Sequence variants of a minibinder against an Idiomarinaceae DUF3014 protein

The target was a DUF3014 domain-containing protein from Idiomarinaceae.

Target sequence: MQSENMLRKFVVFVDNMARGEVVREAAVINGPQSRFIVQQIDGQIYVDERSYSRYNDIVSWFYEMDTDILVSQYERFQPLFEEAFGEIKEPGMNFEERVLDAIAILLDTPEPRGLLALSDEEVMYTYADPELENLPAAQKQMLRIGPDNRALVKSKLREIRQRLQQ

Starting binder sequence: DEEEFEKAKARIFFGLLFYLFILLFSGGDGSASLIKNIKSFVKEYKKLQKKVEKMKKKKSFSKSFKERLEYFEEMFEKLDRVLEKLEEEE

Computed backbone of the complex, before any changes:
């Protein structure tokens, strides 16, 4: 029950990510704990790199995964993923295309240079650059993990994509 | 048998991937609920490992199966340390 339900949740997460959306579960995602840590330089508010370091260990764990083992396990059990995806979407829709679409969205995240400027004109901090603030939720979250962690996640995602497309 | 263990392992592993991506994309703070769910999958994996160790005395497993089992053991031990650190921050 638990592990089978989680397979469906993973499929839903990937499908939403392929559209640039992040699944929000009230018990998991809700909370103000992920507020920006900020610094000011000459009156301008910027993201402080301490906002990023809390992701270091989980990103490292993900980056250190063996890509061959990960992809071989996915391919071995692909019928289970396609079955779960068929329960959510029309039967016969291709889940692997959704995986590739999700990877493409994340890889397409911009790489802004330097410190990220924030605006405090709203209740919550927003990116001062509207091109960043208007990005899909999935890409804005890739910015939140910081440039170093983002590079590691992108590197692993490229490895996964390459293996899937053999 | 070996195939049933591989299926159980796959479901646990991809459930863990779901929660790890939620953790990455939720702003980095582990909630008690998220950590509890991840720990539940680690416990299920450890139960599976115990069953495999009992069966090693009775059956021969392929080299590739043994290598994957050892790899996942190491991966889950690292994850336990990450989860302990996240719990201390809450």
């Amino acid at each position: 029950m638990q592990s089978e339900n989680m397979l469906r949740k993973f499929v839903v997460f990937v499908d939403n990510m392929a559209r640039g959306e992040v699944v929000r579960e009230a018990a998991v995602i809700n909370g103000p704990q992920s507020r920006f840590i900020v610094q000011q330089i000459d009156g301008q508010i910027y993201v402080d790199e301490r906002s990023y370091s809390r992701y270091n260990d989980i990103v490292s764990w993900f980056y250190e995964m063996d890509t061959d083992i990960l992809v071989s396990q996915y391919e071995r059990f692909q019928p289970l993923f396609e079955e779960a995806f068929g329960e959510i979407k029309e039967p016969g829709m291709n889940f692997e295309e959704r995986v590739l679409d999700a990877i493409a969205i994340l890889l397409d995240t911009p790489e802004p240079r330097g410190l990220l400027a924030l605006s405090d004109e709203e209740v919550m901090y927003t990116y001062a650059d509207p091109e960043l603030e208007n990005l899909p939720a999935a890409q804005k979250q890739m910015l939140r993990i910081g440039p170093d962690n983002r590079a590691l996640v992108k590197s692993k995602l490229r490895e996964i994509r390459q293996r899937l497309q053999q | 048998d070996e195939e049933e263990f591989e299926k159980a392992k796959a479901r646990i592993f991809f459930g863990l991937l779901f929660y790890l991506f939620i953790l990455l994309f939720s702003g980095g703070d582990g909630s008690a609920s998220l950590i509890k769910n991840i720990k539940s999958f680690v416990k299920e994996y450890k139960k599976l490992q115990k069953k495999v160790e009992k069966m090693k005395k009775k059956k021969s497993f392929s080299k590739s199966f043994k290598e994957r089992l050892e790899y996942f053991e190491e991966m889950f031990e690292k994850l336990d340390r990450v989860l302990e650190k996240l719990e201390e921050e809450e």

All structures and rankings described here came from computational predictions, and no affinity was measured.

E88K, in the binder's third helix, ranked about level with the starting design, which remained the incumbent. Neither glutamate nor lysine made a steady contact with the target, which probably explains why the charge reversal mattered so little.

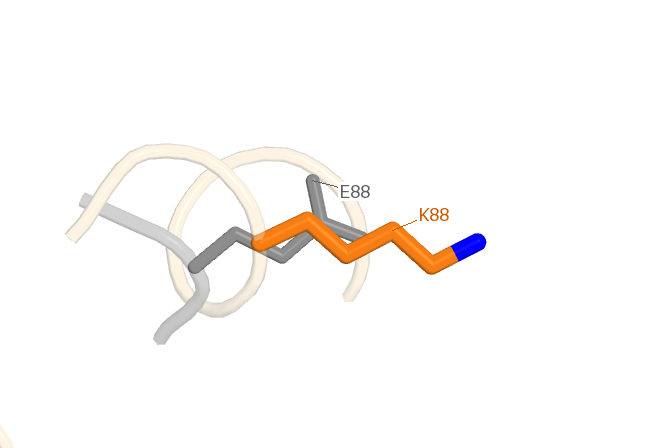
E88K, with no target residue near enough to draw; close-ups show the old side chain in gray, the new one in orange and target residues in blue. Each close-up shows one of several predicted models, with close polar atoms joined by dashes; the text counts only contacts that most of the models share.

L20V, in the first helix, outperformed the starting design in silico and became the incumbent. Leu20 had rested against target Trp61, whereas Val20 touched both Trp61 and Ile58. Binder Leu17 also reached Trp61 and binder Lys9 gained a hydrogen bond to target Gln73, although binder Leu23 lost target Ile58. The shorter, branched side chain may have let the helix settle more comfortably against this hydrophobic surface.

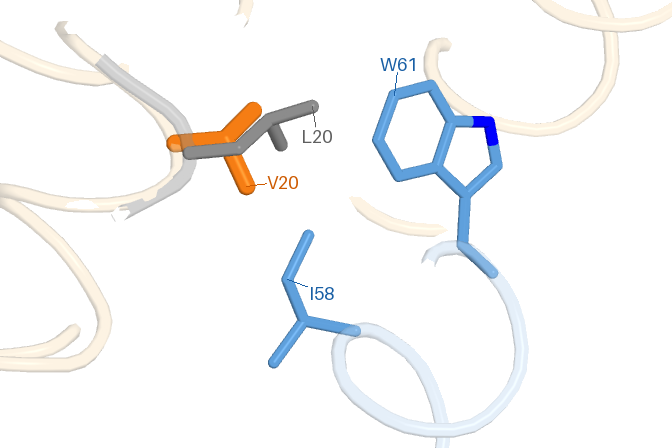
L20V beside target Ile58 and Trp61.

E3K+K9E, both early in the first helix, left the ranking essentially unchanged and was not kept. Lys3 gave up the salt bridge that Glu3 had made with target Arg76, while Glu9 preserved the hydrogen bond to target Gln73. A glutamine amide can both donate and accept hydrogen bonds, so it can partner either charge. The salt bridge appeared dispensable, unless the two replacements offset each other.

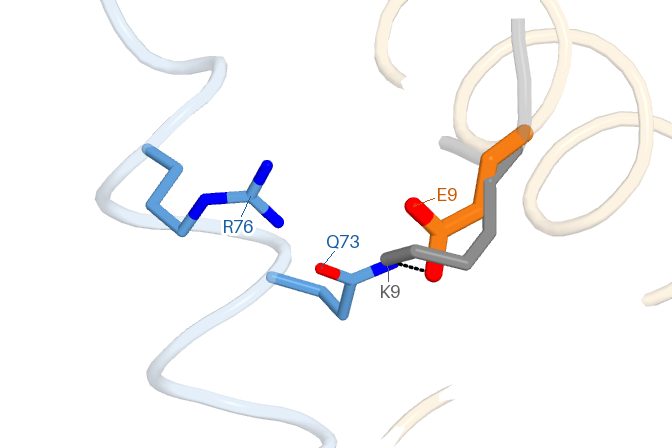
K9E with target Gln73 and Arg76.

K7L+I22L ranked higher than the incumbent, and both first-helix replacements were carried forward. Leu7 lay against target Phe77, as Lys7 had, but offered the ring an uncharged, wholly nonpolar side chain. Leu22 kept the contact of Ile22 with target Phe13 and added target Glu25. Leucine also favors helices more than isoleucine does. Either replacement could have supplied the gain.

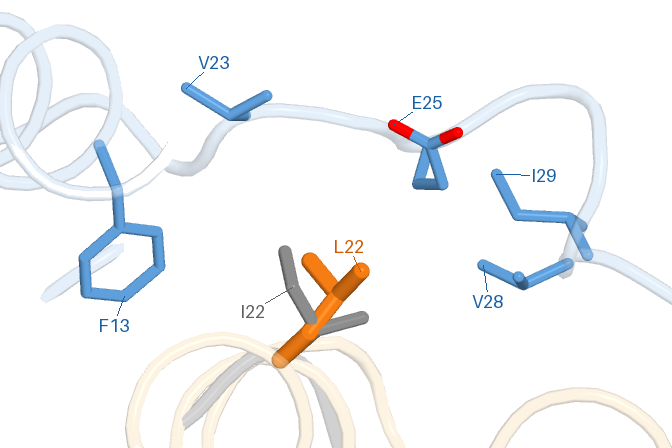
I22L among target Phe13, Val23, Glu25, Val28 and Ile29.

L22I+K78F underperformed by a large margin and was discarded. Restoring isoleucine kept target Phe13 but forfeited target Glu25. In the third helix, Lys78 had only grazed target Trp61 and Glu64, whereas Phe78 pressed against Ser60 and Trp61. Binder Lys9 also lost its hydrogen bond. The new ring may have crowded the binder's fit around Trp61, but its effect could not be separated from that of the reversion.

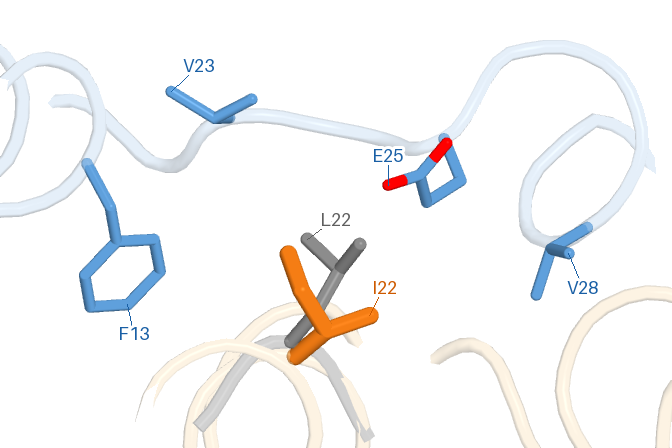
L22I near target Phe13, Val23, Glu25 and Val28.

With F18W+G30V the design ranked lower, and the incumbent stood. Trp18, in the first helix, retained the contacts of Phe18 with target Lys9, Phe10 and Phe13 and extended to Met6 and Glu25. Binder Leu22 meanwhile lost target Glu25, and binder Lys9 lost its hydrogen bond. In the following loop, Gly30 had brushed target Asn30 and Arg35, while Val30 brushed Arg54. The larger ring may have displaced its neighbors, or valine may have restricted a loop that needed glycine's flexibility.

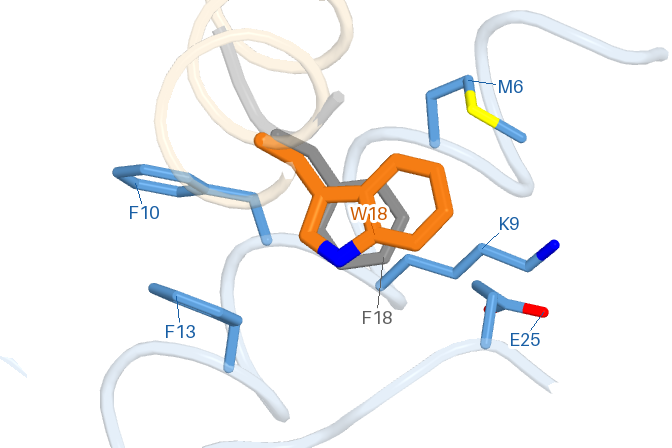
F18W with target Met6, Lys9, Phe10, Phe13 and Glu25.

Y19R+F25A+F72L fell far below the incumbent and was dropped. Arg19 still touched target Met6, as the tyrosine had, but brought a positive charge close to target Lys9. Phe25, at the end of the first helix, had nestled among target Met17, Val22, Leu106, Gln141 and Met142, whereas Ala25 only skimmed Val22 and Gln141. In the third helix, Leu72 held neither of the contacts of Phe72 with target Ile69 and Gln73. Charge repulsion, a vacated pocket and lost packing were all plausible contributors.

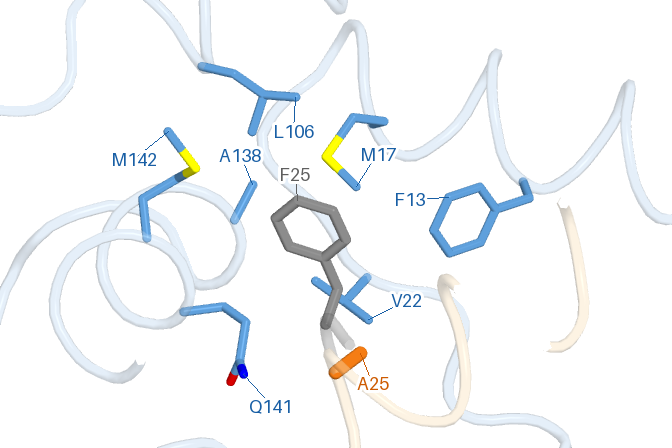
F25A at the site lined by target Phe13, Met17, Val22, Leu106, Ala138, Gln141 and Met142.

F21L+L24I, late in the first helix, outperformed the incumbent in silico and took its place. Leu21 kept target Phe13 and Phe62 but gave up Phe10, which Phe21 had also touched. Ile24 preserved the backbone hydrogen bond of Leu24 to target Gln141 and added side-chain contacts with Ile58, Val59 and Phe62. Binder Leu17 shifted from target Trp61 to Phe62, and binder Leu23 regained target Ile58. Removing the ring may have made room for closer aliphatic packing around Phe62, although neither replacement was tested alone.

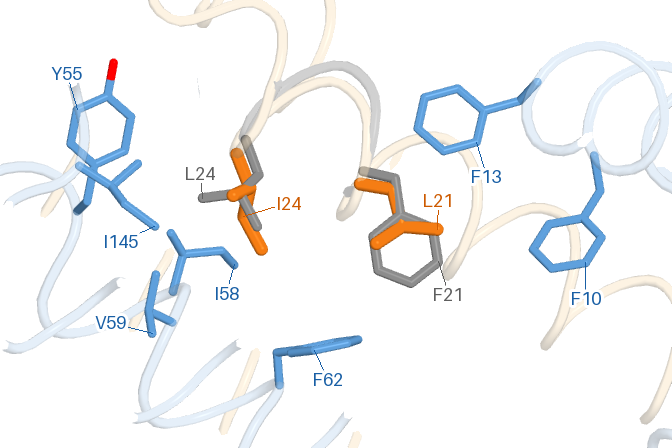
F21L+L24I among target Phe10, Phe13, Tyr55, Ile58, Val59, Phe62 and Ile145.

I12Y+F14M+S31A ranked lower and was not retained. In the first helix, Tyr12, like Ile12, was only marginally in contact with target Ser3. Met14 kept the contacts of Phe14 with target Phe10, Gln73, Tyr74 and Phe81 but exchanged Leu70 for Phe77. Position 31, in the second helix, had no steady contact as either serine or alanine, and binder Glu3 lost its salt bridge. Flexible methionine may have filled the aromatic pocket less well than a rigid ring, but the loss could not be assigned to it.

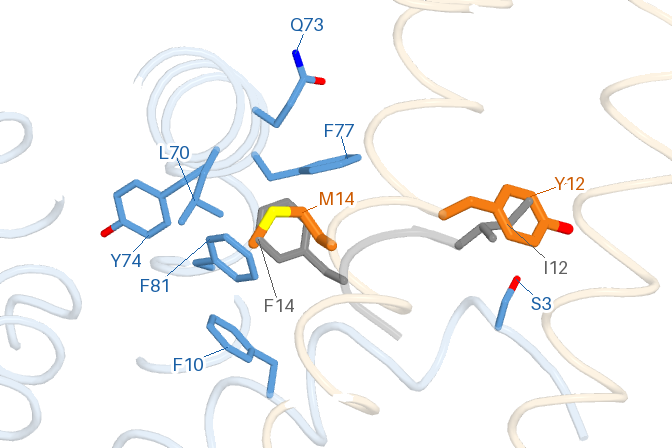
I12Y+F14M with target Ser3, Phe10, Leu70, Gln73, Tyr74, Phe77 and Phe81.

F25W was roughly tied with the incumbent, so phenylalanine stayed. Trp25 kept the contacts with target Met17, Leu106, Gln141 and Met142, added Val22, Ala138 and Val153, and formed a hydrogen bond to the backbone of Ala138. The pocket could evidently accommodate a larger ring, but the additional contacts brought no predicted advantage.

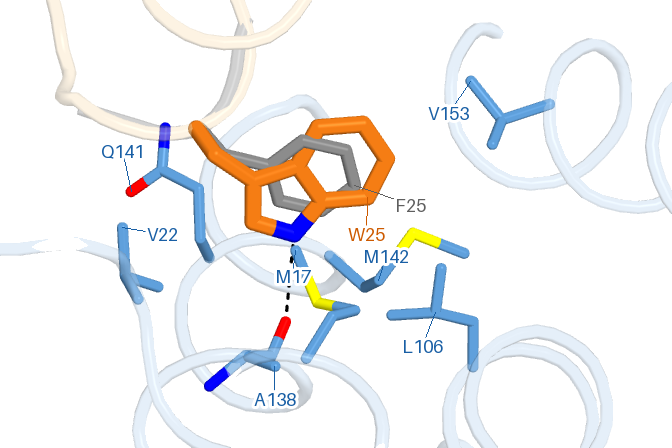
F25W surrounded by target Met17, Val22, Leu106, Ala138, Gln141, Met142 and Val153.

F25L+G28D+R68E ranked higher, and the new incumbent carried all three replacements. Leu25 retained target Met17 and Met142 but lost Leu106 and Gln141. In the loop, Gly28 had lain at the edge of target Ser34, and Asp28 lightly touched both Ser34 and Arg24. In the third helix, Arg68 had placed a positive charge near target Arg76, whereas Glu68 removed that repulsion and formed a hydrogen bond to Gln73. Better charge complementarity was a plausible source of the gain, and leucine at 25 may simply have been tolerated.

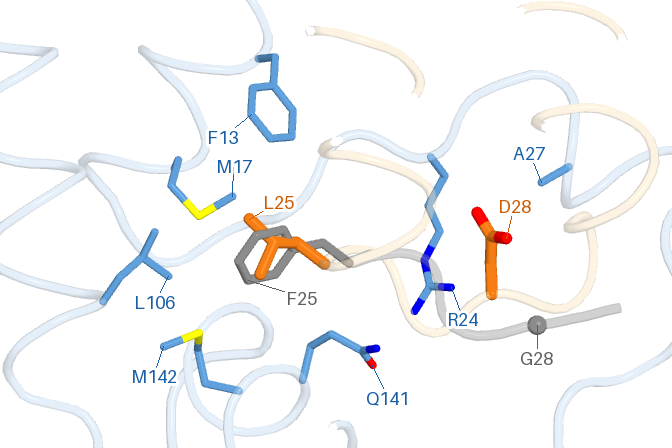
F25L+G28D with target Phe13, Met17, Arg24, Ala27, Leu106, Gln141 and Met142.

Y19F+L21I+K85H underperformed in silico and was set aside. Phe19, lacking the tyrosine hydroxyl, kept target Met6 but lost Glu25. Ile21 kept target Phe13 but no longer reached Phe62. In the third helix, the salt bridge from Lys85 to target Asp57 gave way to a glancing contact, consistent with histidine being shorter and mostly uncharged at neutral pH. Each replacement removed an interaction, so any of them could have contributed.

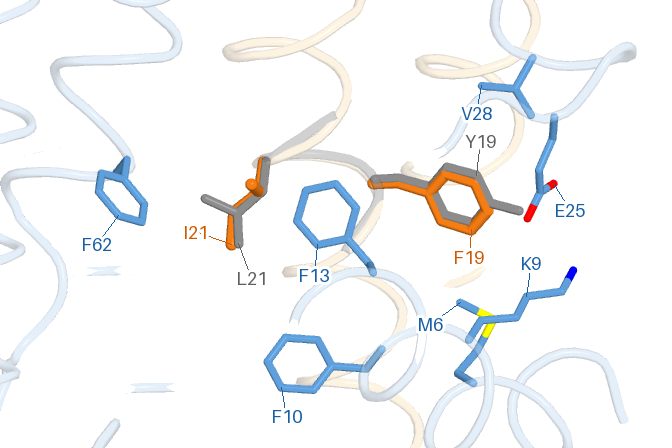
Y19F+L21I with target Met6, Lys9, Phe10, Phe13, Glu25, Val28 and Phe62.

G27T+E68V also ranked below the incumbent, which was retained. Gly27, in the loop after the first helix, had faint contacts with target Tyr55, Gln141 and Arg144, and Thr27 kept only the latter two. Val68 could not make the side-chain hydrogen bond of Glu68 to target Gln73 and had no steady contact. That loss could explain the result, as could strain from a branched residue in the loop.

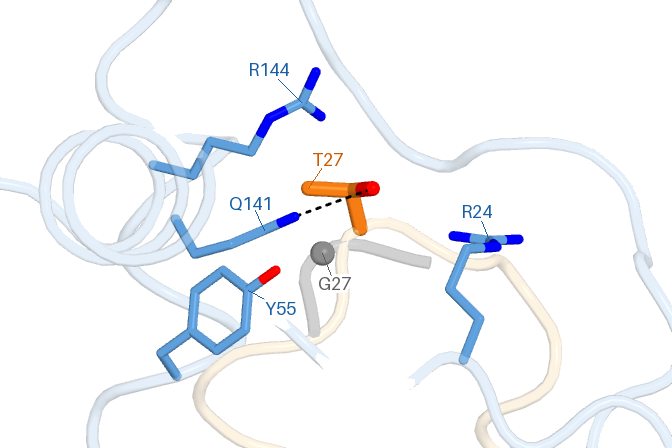
G27T near target Arg24, Tyr55, Gln141 and Arg144.

I12Y on its own ranked lower and was not adopted. Tyr12 made firmer contact with target Ser3 than Ile12 had, and binder Leu17 regained target Met65, so the contacts did not explain the decline. The result suggested that Tyr12 might also have contributed to the earlier loss with I12Y+F14M+S31A.

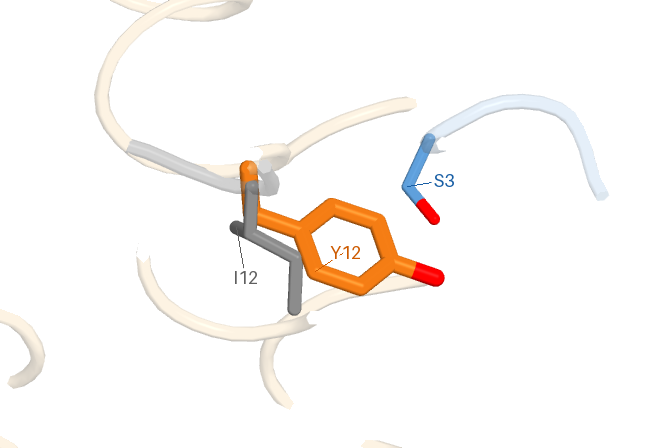
I12Y beside target Ser3.

E44T+Y71F markedly underperformed the incumbent and was rejected. In the second helix, Thr44 lost only the slight contact of Glu44 with target Gln2. In the third, Phe71 still lay against target Asp66 and Ile69 and added Met65, but without a hydroxyl it lost the hydrogen bond of Tyr71 to the backbone of Asp66. Binder Phe72 also lost target Ile69, while binder Lys78 gained a salt bridge to target Glu64. The hydroxyl may have anchored this helix, although an effect of threonine on the binder's own fold could not be excluded.

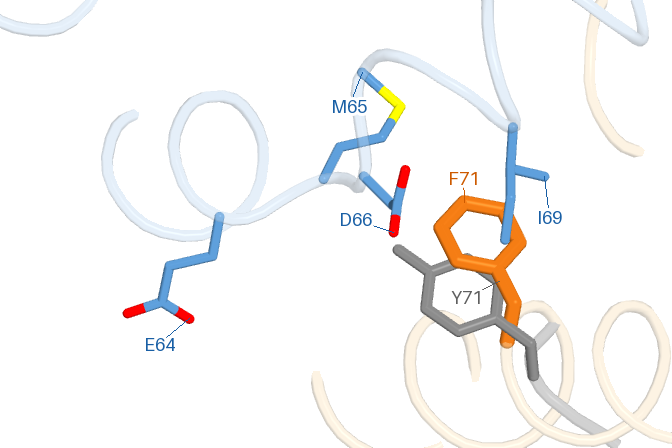
Y71F with target Glu64, Met65, Asp66 and Ile69.

I12V+V20L+L22F, all in the first helix, ranked far lower and was not carried forward. Val12, like Ile12, hardly reached target Ser3. Leu20 added target Phe62 to the contacts of Val20 with Ile58 and Trp61, and Phe22 kept target Phe13 while trading Glu25 for Ala27. Despite the added contact, the bulkier side chains may have fitted less well. This reading agreed with the earlier gain from L20V alone, though the three effects were not separated.

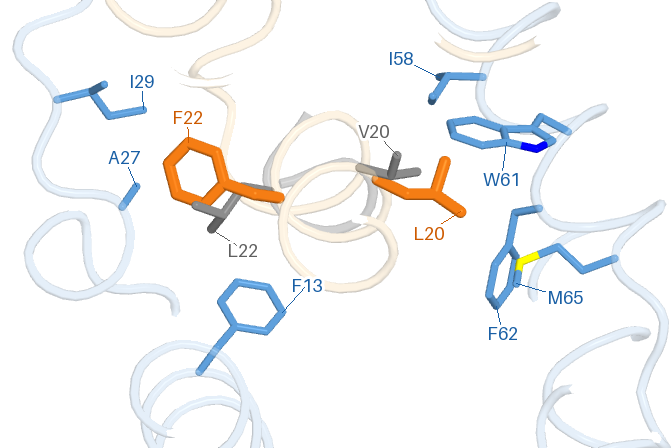
V20L+L22F with target Phe13, Ala27, Ile29, Ile58, Trp61, Phe62 and Met65.

The best design overall carried K7L+L20V+F21L+I22L+L24I+F25L+G28D+R68E. It ranked far higher than the starting design, and its interface was predicted with confidence.

Final binder sequence: DEEEFELAKARIFFGLLFYVLLLILSGDDGSASLIKNIKSFVKEYKKLQKKVEKMKKKKSFSKSFKEELEYFEEMFEKLDRVLEKLEEEE

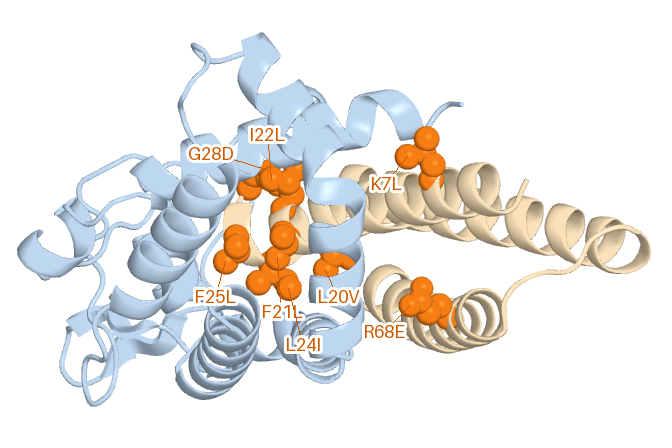
The final complex, with the target in pale blue, the binder in pale orange and the side chains that differ from the start as orange spheres.

Taken together, the predictions favored a hydrophobic first helix with modestly sized aliphatic side chains toward its end. Binder Val20 and Ile24 covered the target surface formed by Ile58, Val59, Trp61 and Phe62, with the backbone of Ile24 hydrogen-bonded to target Gln141. Binder Leu21 and Leu22 met target Phe13, Leu25 lay against target Met17 and Met142, and Leu7 covered target Phe77. Position 25 also accepted large rings, whereas alanine appeared in a much lower-ranked variant. Phenylalanine remained at binder positions 14 and 18, on either side of target Phe10, and tyrosine at 19, beside target Met6 and Glu25.

On the third helix, the favored design combined hydrophobic contacts, from Phe72 to target Ile69 and from Met75, Phe76 and Leu79 to target Trp61, with specific polar ones. These were binder Glu68 with target Gln73, the hydroxyl of binder Tyr71 with the backbone of target Asp66, and binder Lys85 with target Asp57. The predictions argued against removing these polar groups, placing positive charge near target Lys9 or Arg76, adding bulk at binder positions 12, 18, 20, 22 or 78, and putting branched residues in place of loop glycines 27 and 30. Only the preferences for valine over leucine at 20 and isoleucine over tyrosine at 12 were shown by single replacements, so the rest remained inferences. Throughout, additional contacts alone did not ensure a higher rank.